# Design review: a minibinder for a bAvd-like domain

The target is a bAvd-like domain-containing protein from candidate-phyla bacteria, possibly one domain of a longer chain. Every structure and outcome here is predicted, and none rests on a binding measurement.

Target sequence: MQNEIPLFQKTYDFYKLFYLYIDHFPKKSREVLGQKIEQIILELLEAISRASYANQTEKIKDLKLASTKLDFLKTLIRLTHELKVIDQKKYLNLETNLQEIGKMLGGWIRSLKA

Starting design, 71 residues: SDDDENLALLAKLIPIAKKLGRYGRQLLFFFFILYARKVLGPGTKADKKVIKATIKADMEIQAAAEAAEQS

Co-folded model of the target and the binder:
């Protein structure tokens, strides 16, 4: 279905963008906060990928998990800005991408309820 | 060492990745990243080196594909 491919691609591009920014995290923040964020992004990608192949019941379960991971990811990204780990320009770039991912994820979930 | 083995595997995956469309390449490298992370341990120096090399390879392949489209 077309929903899954754009969502995966956008989320994977977000992972690459984040990985470029993590090089500039202070060492302590990179080892604690950066690694946790990376873990959540990979879990989000995994949930999206599993949803692609799941039947309808399991697909909704995987997309709900993805939604939970996305919410947590948004919180962690906001925290990186509040702790001054990233500047406002980097934060806005990441946040804008997360909002787009959220719109795509929401659209996919709505399409299954119709 | 373990990172040398994973970098050698990455080198073998690159020709395959170049033949895939963008989505196929992203899936290939995503699953390779998951594999490398499991083998090397999350956050280790070896893990970071392999993931960085993988992301670099993906970006170079994407840039070459985009340049070919515009020329």

The binder meets a helical face of the target with its second and third helices. On helix 2, Tyr23, Leu27 and Phe30 gather around target Phe8, while Phe30 and Ile33 cover target Leu42. Salt bridges flank this hydrophobic strip, joining binder Arg22 to target Asp13 and binder Arg37 to target Glu38. On helix 3, Ile51 and Ile55 rest against target Tyr19, with binder Lys52 and Asp58 pairing with target Asp23 and Lys16, respectively.

Each candidate is built from and compared with the reference, the best design so far, which is initially the starting design. Edits always name binder residues.

## The binder's first and third helices

Model output for Ala11→Glu + Lys48→Arg shows severely impaired binding. Binder Ala11, on helix 1, has no consistent target contact. Binder Lys48 makes a backbone hydrogen bond with target Tyr19 and lies near the like-charged target Arg30. The candidate cannot be placed reliably, so contacts offer no explanation, although glutamate might disturb the binder's own fold.

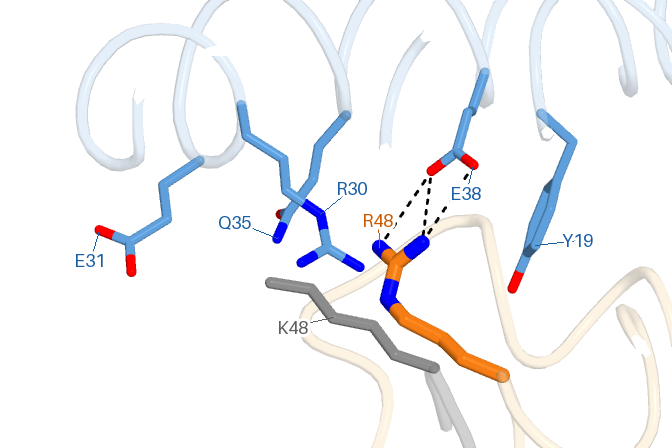
Lys48→Arg near target Tyr19, Arg30 and Glu31, with the old side chain gray, the new one orange and target residues blue. Here and below, any dashes link polar atoms that lie close in one sampled model; the discussion ignores those that don't recur across predictions.

With Ile51→Tyr + Lys52→Asn, the binder is predicted to be far looser than the reference. The original pair touches target Tyr19 and forms a salt bridge with target Asp23. No dependable complex emerges after the edits, and either the added bulk or the lost charge could be responsible.

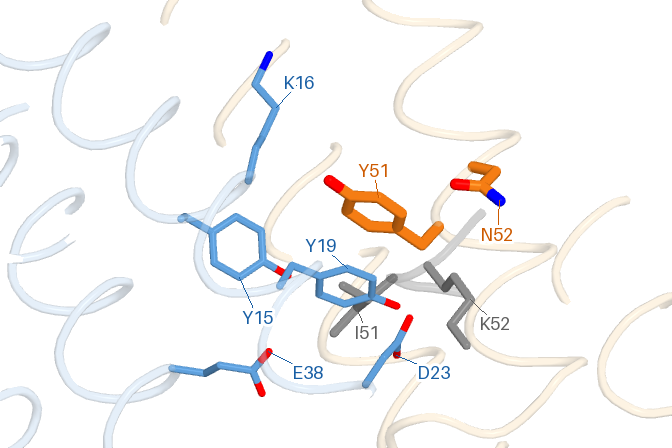
Ile51→Tyr + Lys52→Asn beside target Tyr15, Tyr19 and Asp23.

## Helix 2 over target Phe8 and Tyr12

The Gln26→Phe edit seems to hurt modelled binding badly. Binder Gln26 fits against target Gln9 and Tyr12 and donates a hydrogen bond to target Asp13. This edit alone leaves the binding geometry uncertain, suggesting that a large ring with no hydrogen-bonding group suits this partly polar site poorly.

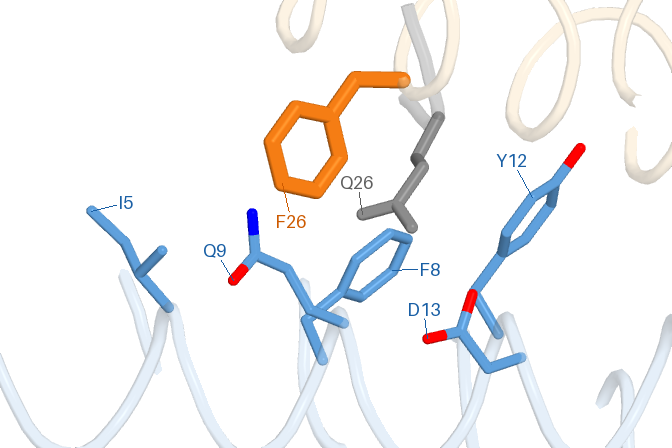
Gln26→Phe laid onto the reference pose, among target Gln9, Tyr12 and Asp13.

If Leu27→Ile + Phe30→Thr is applied, binding is expected to go down. Binder position 27 keeps its contact with target Phe8. Binder Phe30 spans target Phe8, Tyr12, Leu42, Leu45 and Glu46, whereas threonine reaches only Leu45, and binder Gln26 loses hold of target Gln9 and Asp13. New contacts from binder Phe31 and Leu34 around target Glu46 apparently cannot make up the difference.

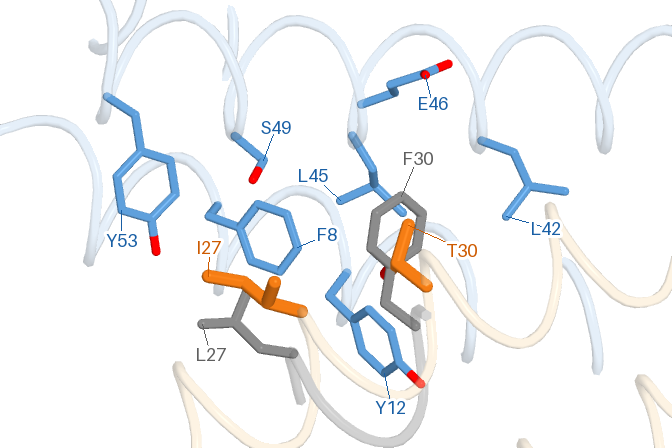
Leu27→Ile + Phe30→Thr facing target Phe8, Tyr12, Leu42, Leu45 and Glu46.

## Helix 3 along target Tyr19

The model reports greatly impaired binding for Lys52→Tyr + Ile55→Tyr. In the reference, binder Lys52 pairs with target Asp23, and binder Ile55 nestles among target Tyr15, Lys16 and Tyr19. The candidate has no credible bound arrangement, plausibly because it removes a charge pair while crowding a close fit.

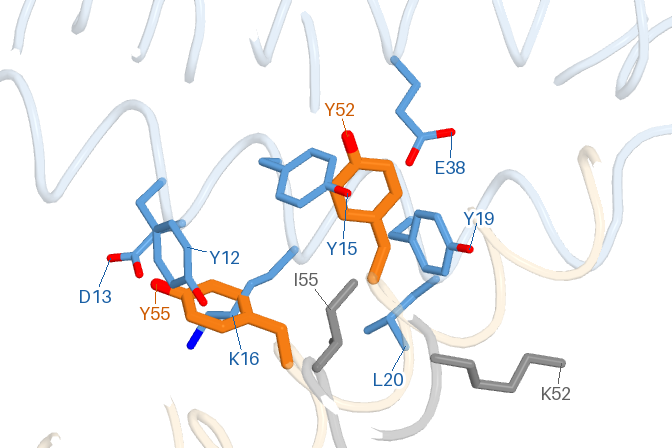
Lys52→Tyr + Ile55→Tyr overlaid on the reference pose, near target Tyr15, Lys16 and Tyr19.

Ile55→Tyr + Met59→Leu is computed to bind much more loosely than the reference. Binder Met59 originally leans on target Leu20, but the new side chains cannot be located with confidence. Tyr55 is common to this candidate and the previous one, which casts suspicion on its size, though neither tests it alone.

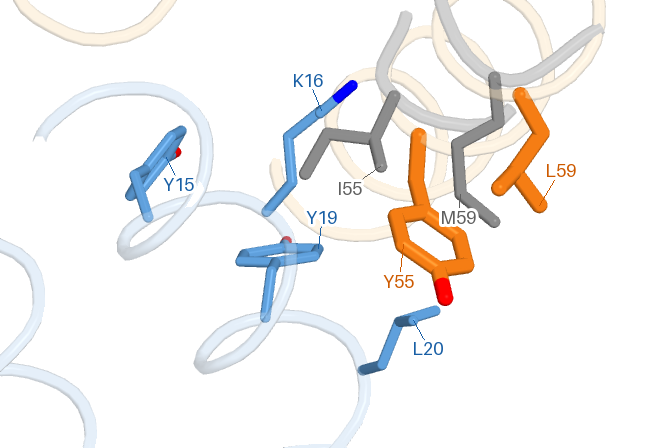
Ile55→Tyr + Met59→Leu laid onto the reference pose, with target Tyr15, Lys16, Tyr19 and Leu20.

## The flanks of helix 2 and neighbouring sites

The Phe31→Arg edit seems to help predicted binding greatly. Phenylalanine only grazes target Ser49, while arginine hydrogen-bonds to target Ser49 and Tyr53. These hydroxyl-bearing residues probably favor a long hydrogen-bond donor over a nonpolar ring. This candidate becomes the reference.

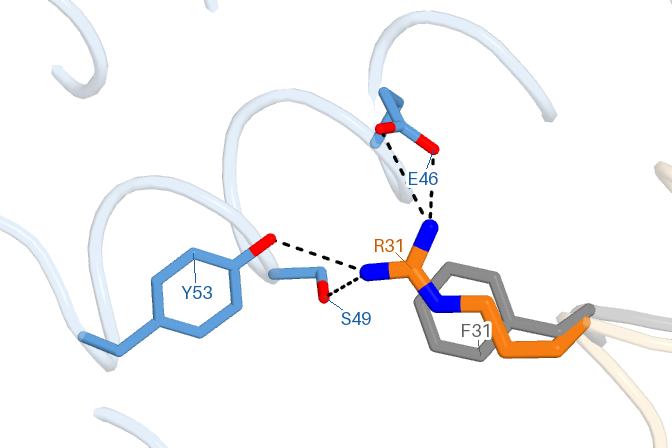
Phe31→Arg beside target Glu46, Ser49 and Tyr53.

With Phe29→Ile + Asp47→Ser applied, binding is expected to rise. Binder Ile29 settles against target Tyr12, which the phenylalanine hardly reaches. Binder Ile33 gains contact with target Tyr15, while binder Phe30 gives up target Tyr12. Better packing is a plausible cause, but the edit at position 47 may contribute despite making no lasting target contact. Both edits carry forward.

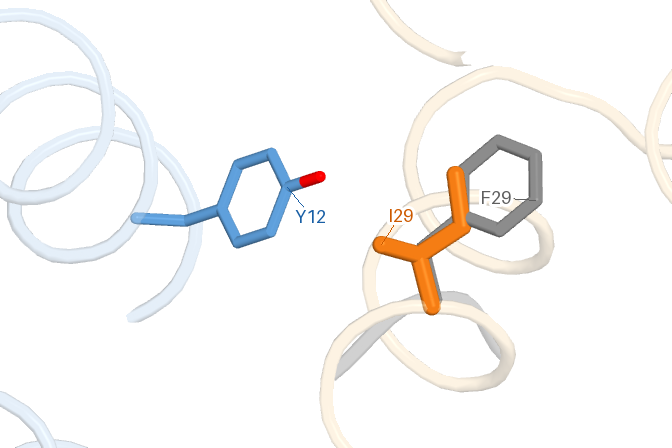
Phe29→Ile next to target Tyr12.

Model output for Leu27→Ile + Met59→Trp shows essentially unaltered binding. Binder Ile27 preserves the contact with target Phe8, while position 59 trades target Leu20 for Lys16, against which binder Asp58 also packs more closely. The apparent tolerance of Ile27 points to Thr30 as the likelier liability in the earlier pairing. Neither edit is kept.

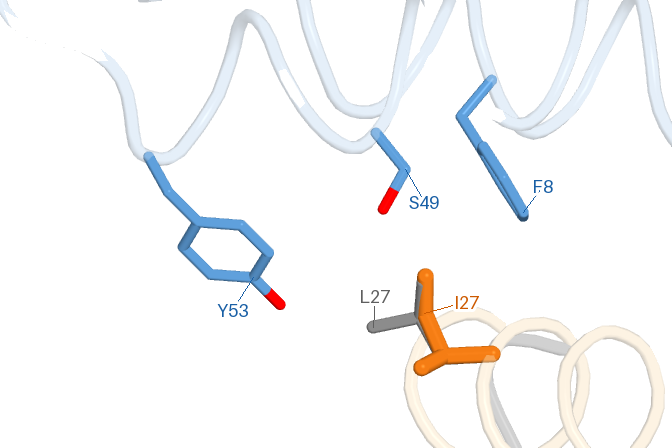
Leu27→Ile with target Phe8, Ser49 and Tyr53.

Tyr23→Glu + Leu27→Tyr gives a binder predicted to be looser than the reference. Binder Tyr23 covers target Ile5 and Phe8, but glutamate retains only Ile5. Binder Tyr27 merely brushes target Phe8 and Ser49. Although binder Gln26 regains its hydrogen bond to target Asp13, poorer burial of the target's Phe8 ring probably outweighs it.

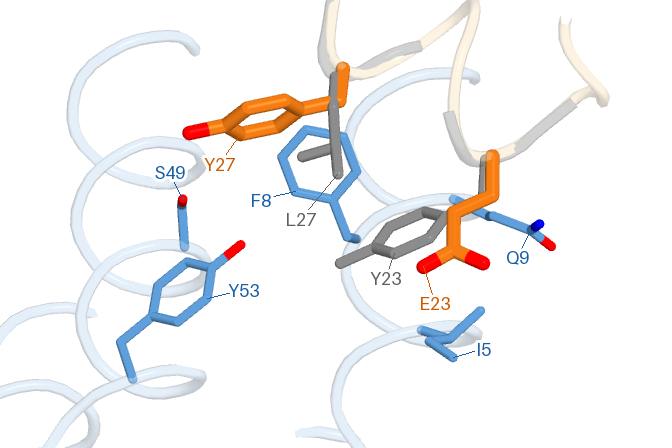
Tyr23→Glu + Leu27→Tyr around target Ile5, Phe8 and Ser49.

The Arg37→Tyr edit appears to hurt in the model. Tyrosine still lies against target Glu38, Gln39 and Leu42, but lacks arginine's salt bridge to Glu38 and hydrogen bond to Gln39. Binder Ile33 also leaves target Leu42. Binder Lys38 gains a salt bridge with target Glu46 and binder Phe30 recovers target Tyr12, yet arginine's polar contacts seem to be worth more.

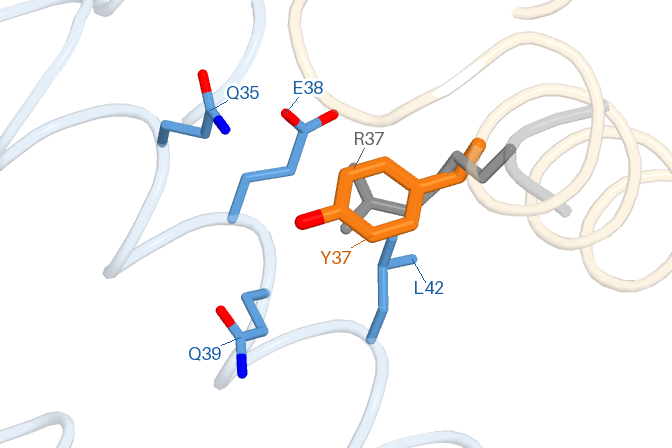
Arg37→Tyr opposite target Glu38, Gln39 and Leu42.

If the binder takes Tyr23→Thr + Ile51→Arg, computed binding goes down. Binder Thr23 exchanges packing against target Ile5 and Phe8 for a hydrogen bond to Gln9. Binder Arg51 keeps target Tyr19 and adds a salt bridge to target Glu38. Among other shifts, binder Ile29 loses target Tyr12 and binder Arg37 loses its bond to target Gln39. The new polar links appear a poor trade for hydrophobic cover.

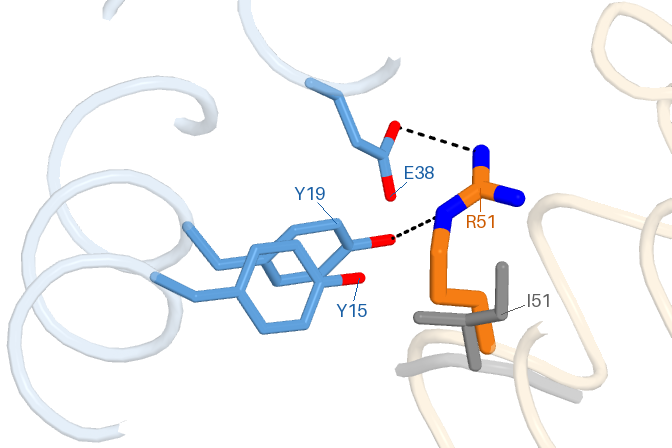
Ile51→Arg near target Tyr15, Tyr19 and Glu38.

## The charged rim

For Arg31→Asn + Asp58→Val, the model gives heavily impaired binding. In the reference, binder Arg31 hydrogen-bonds to target Ser49, while binder Asp58 bonds to target Tyr12 and pairs with target Lys16. No trustworthy placement results. Asparagine may be too short to reach, and valine's side chain can supply neither charge nor hydrogen bond.

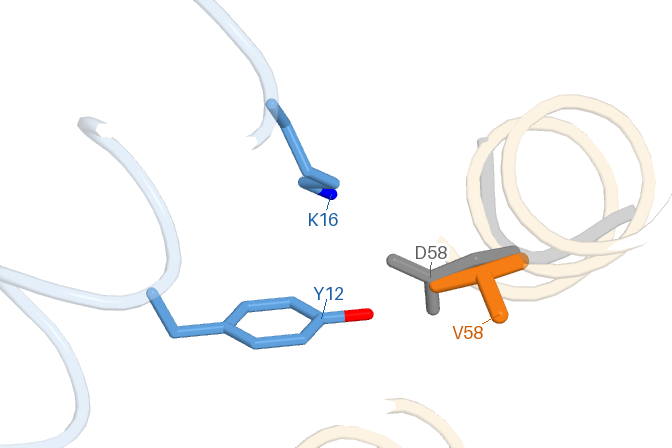
Asp58→Val superimposed on the reference pose, with target Tyr12 and Lys16.

Asp58→Arg + Met59→Ile is predicted to leave the binder far looser than the reference. The edits put a positive charge where aspartate pairs with target Lys16, and a branched side chain where methionine meets target Leu20. Repulsion is a reasonable guess, but the complex is too uncertain to confirm it.

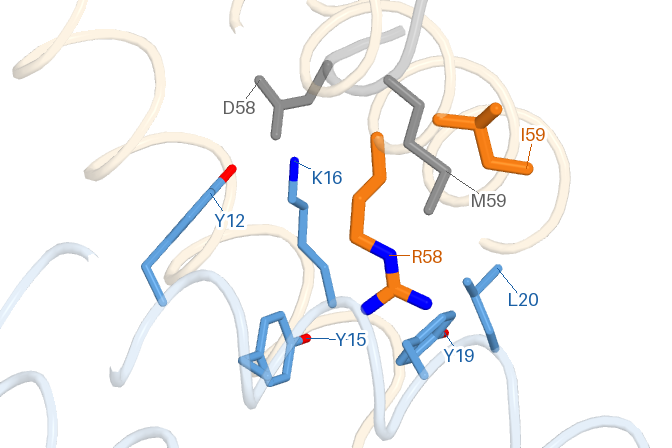
Asp58→Arg + Met59→Ile laid onto the reference pose, near target Tyr12, Lys16 and Leu20.

The Lys48→Arg + Met59→Asn pair seems to help modelled binding. Binder Lys48 only skims the target in the reference, whereas Arg48 forms a salt bridge with target Asp23 and lies against target Arg30 despite their like charges. Binder Asn59 replaces the contact with target Leu20 with a hydrogen bond to Lys16, and binder Lys52 gains target Tyr19. Either edit could supply the benefit, and both enter the reference. In hindsight, Glu11 looks the likelier problem in the first candidate.

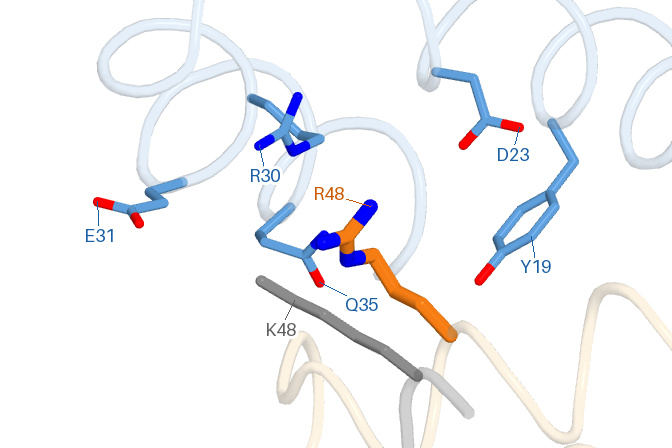
Lys48→Arg among target Tyr19, Asp23 and Arg30.

If Arg22→Tyr + Arg37→Ser is applied, binding is expected to fall sharply. Binder Tyr22 touches target Gln9 and hydrogen-bonds to Asp13, but the salt bridge is gone. Binder Ser37 loses target Glu38, Gln39 and Leu42, and a backbone bond to target Gln35 shifts from binder Gly43 to Pro42. Losing the charge pairs at both ends of helix 2 may explain the size of the drop.

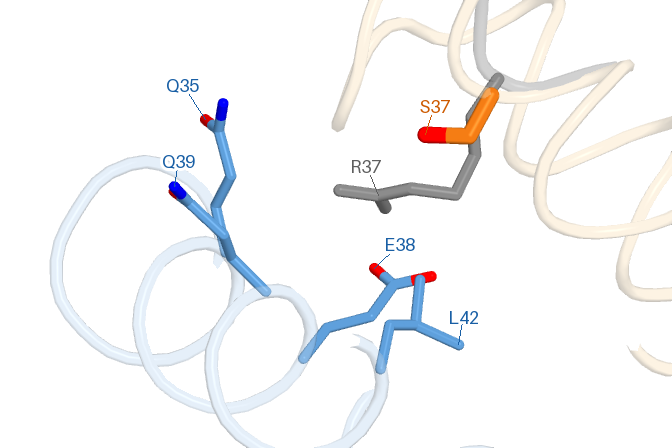
Arg37→Ser across from target Gln35, Glu38, Gln39 and Leu42.

## The hydrophobic centre

Model output for Ile33→Lys + Ile55→Val indicates strongly impaired binding. Binder Ile33 sits between target Tyr15 and Leu42, and binder Ile55 against target Lys16 and Tyr19. The candidate finds no convincing position on the target. Burying a lysine would probably be costly, though the smaller valine may also weaken packing.

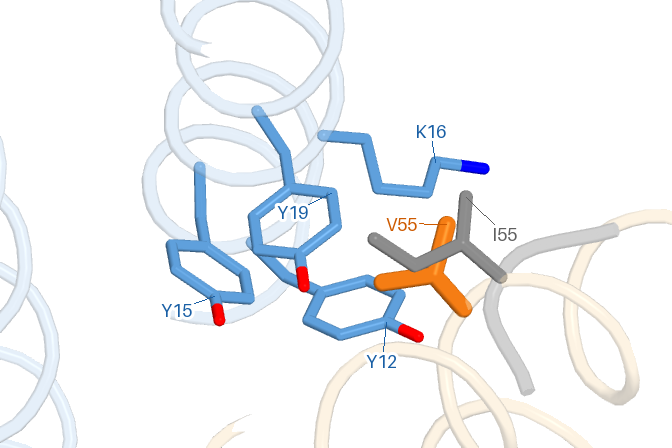
Ile55→Val beside target Tyr15, Lys16 and Tyr19.

Lys38→Arg + Ile51→Val is computed to be on par with the reference. Binder position 38 has no steady target partner with either residue, and Val51 still reaches target Tyr19. That tyrosine loses binder Lys52 but gains a backbone hydrogen bond with binder Arg48. A smaller aliphatic residue seems adequate at position 51, and the reference stands.

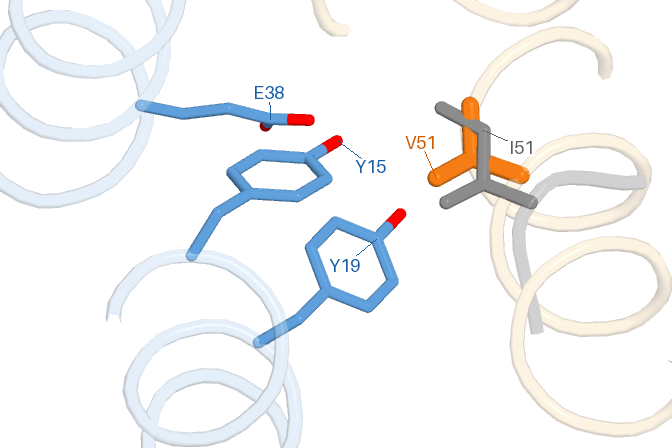
Ile51→Val with target Tyr15, Tyr19 and Glu38.

The Leu27→Met + Phe30→Tyr pair seems to make little difference to predicted binding. Binder Met27 stays on target Phe8. Binder Tyr30 retains target Phe8, Leu42 and Leu45, and hydrogen-bonds to the backbone of target Glu46 instead of packing against that residue. Similar hydrophobic coverage probably explains the tie, and neither edit is kept.

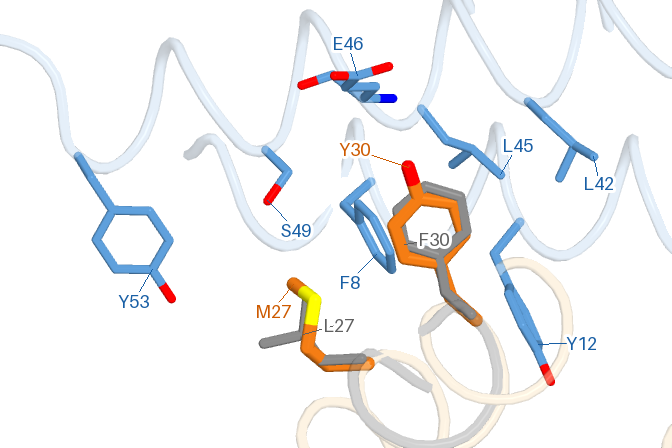
Leu27→Met + Phe30→Tyr facing target Phe8, Leu42, Leu45 and Glu46.

## The whole interface

The best design overall carries Phe29→Ile + Phe31→Arg + Asp47→Ser + Lys48→Arg + Met59→Asn. It is predicted to bind far better than the starting design, with a confidently modelled interface.

Final design: SDDDENLALLAKLIPIAKKLGRYGRQLLIFRFILYARKVLGPGTKASRKVIKATIKADNEIQAAAEAAEQS

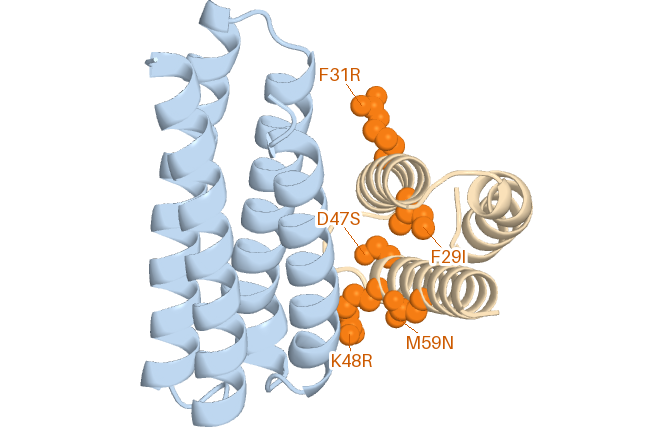
The final complex, with the target pale blue, the binder pale orange and side chains that differ from the start as orange spheres.

The predictions favor a closely fitted hydrophobic centre. On the binder, that means aromatic residues at 23 and 30 and an aliphatic one at 27 around target Phe8, with compact nonpolar side chains at 29, 33, 51 and 55 against target Tyr12, Tyr15, Tyr19 and Leu42. Conservative replacements at 27, 30 and 51 appear tolerated.

Around that centre, they favor matched polar partners: binder Arg22 for target Asp13, Gln26 for target Gln9, Arg37 for target Glu38, Arg48 and Lys52 for target Asp23, and Asp58 and Asn59 for target Lys16. Binder Arg31, facing target Ser49, is the only gain tied to a single edit. Single edits also support keeping binder Gln26 and Arg37, while the other preferences are inferred from contacts and paired edits.

The predictions argue against bulky rings at binder positions 26, 51 and 55, a charge at 33, small or polar replacements that uncover target Phe8, and removing or reversing the charges that form the rim's salt bridges.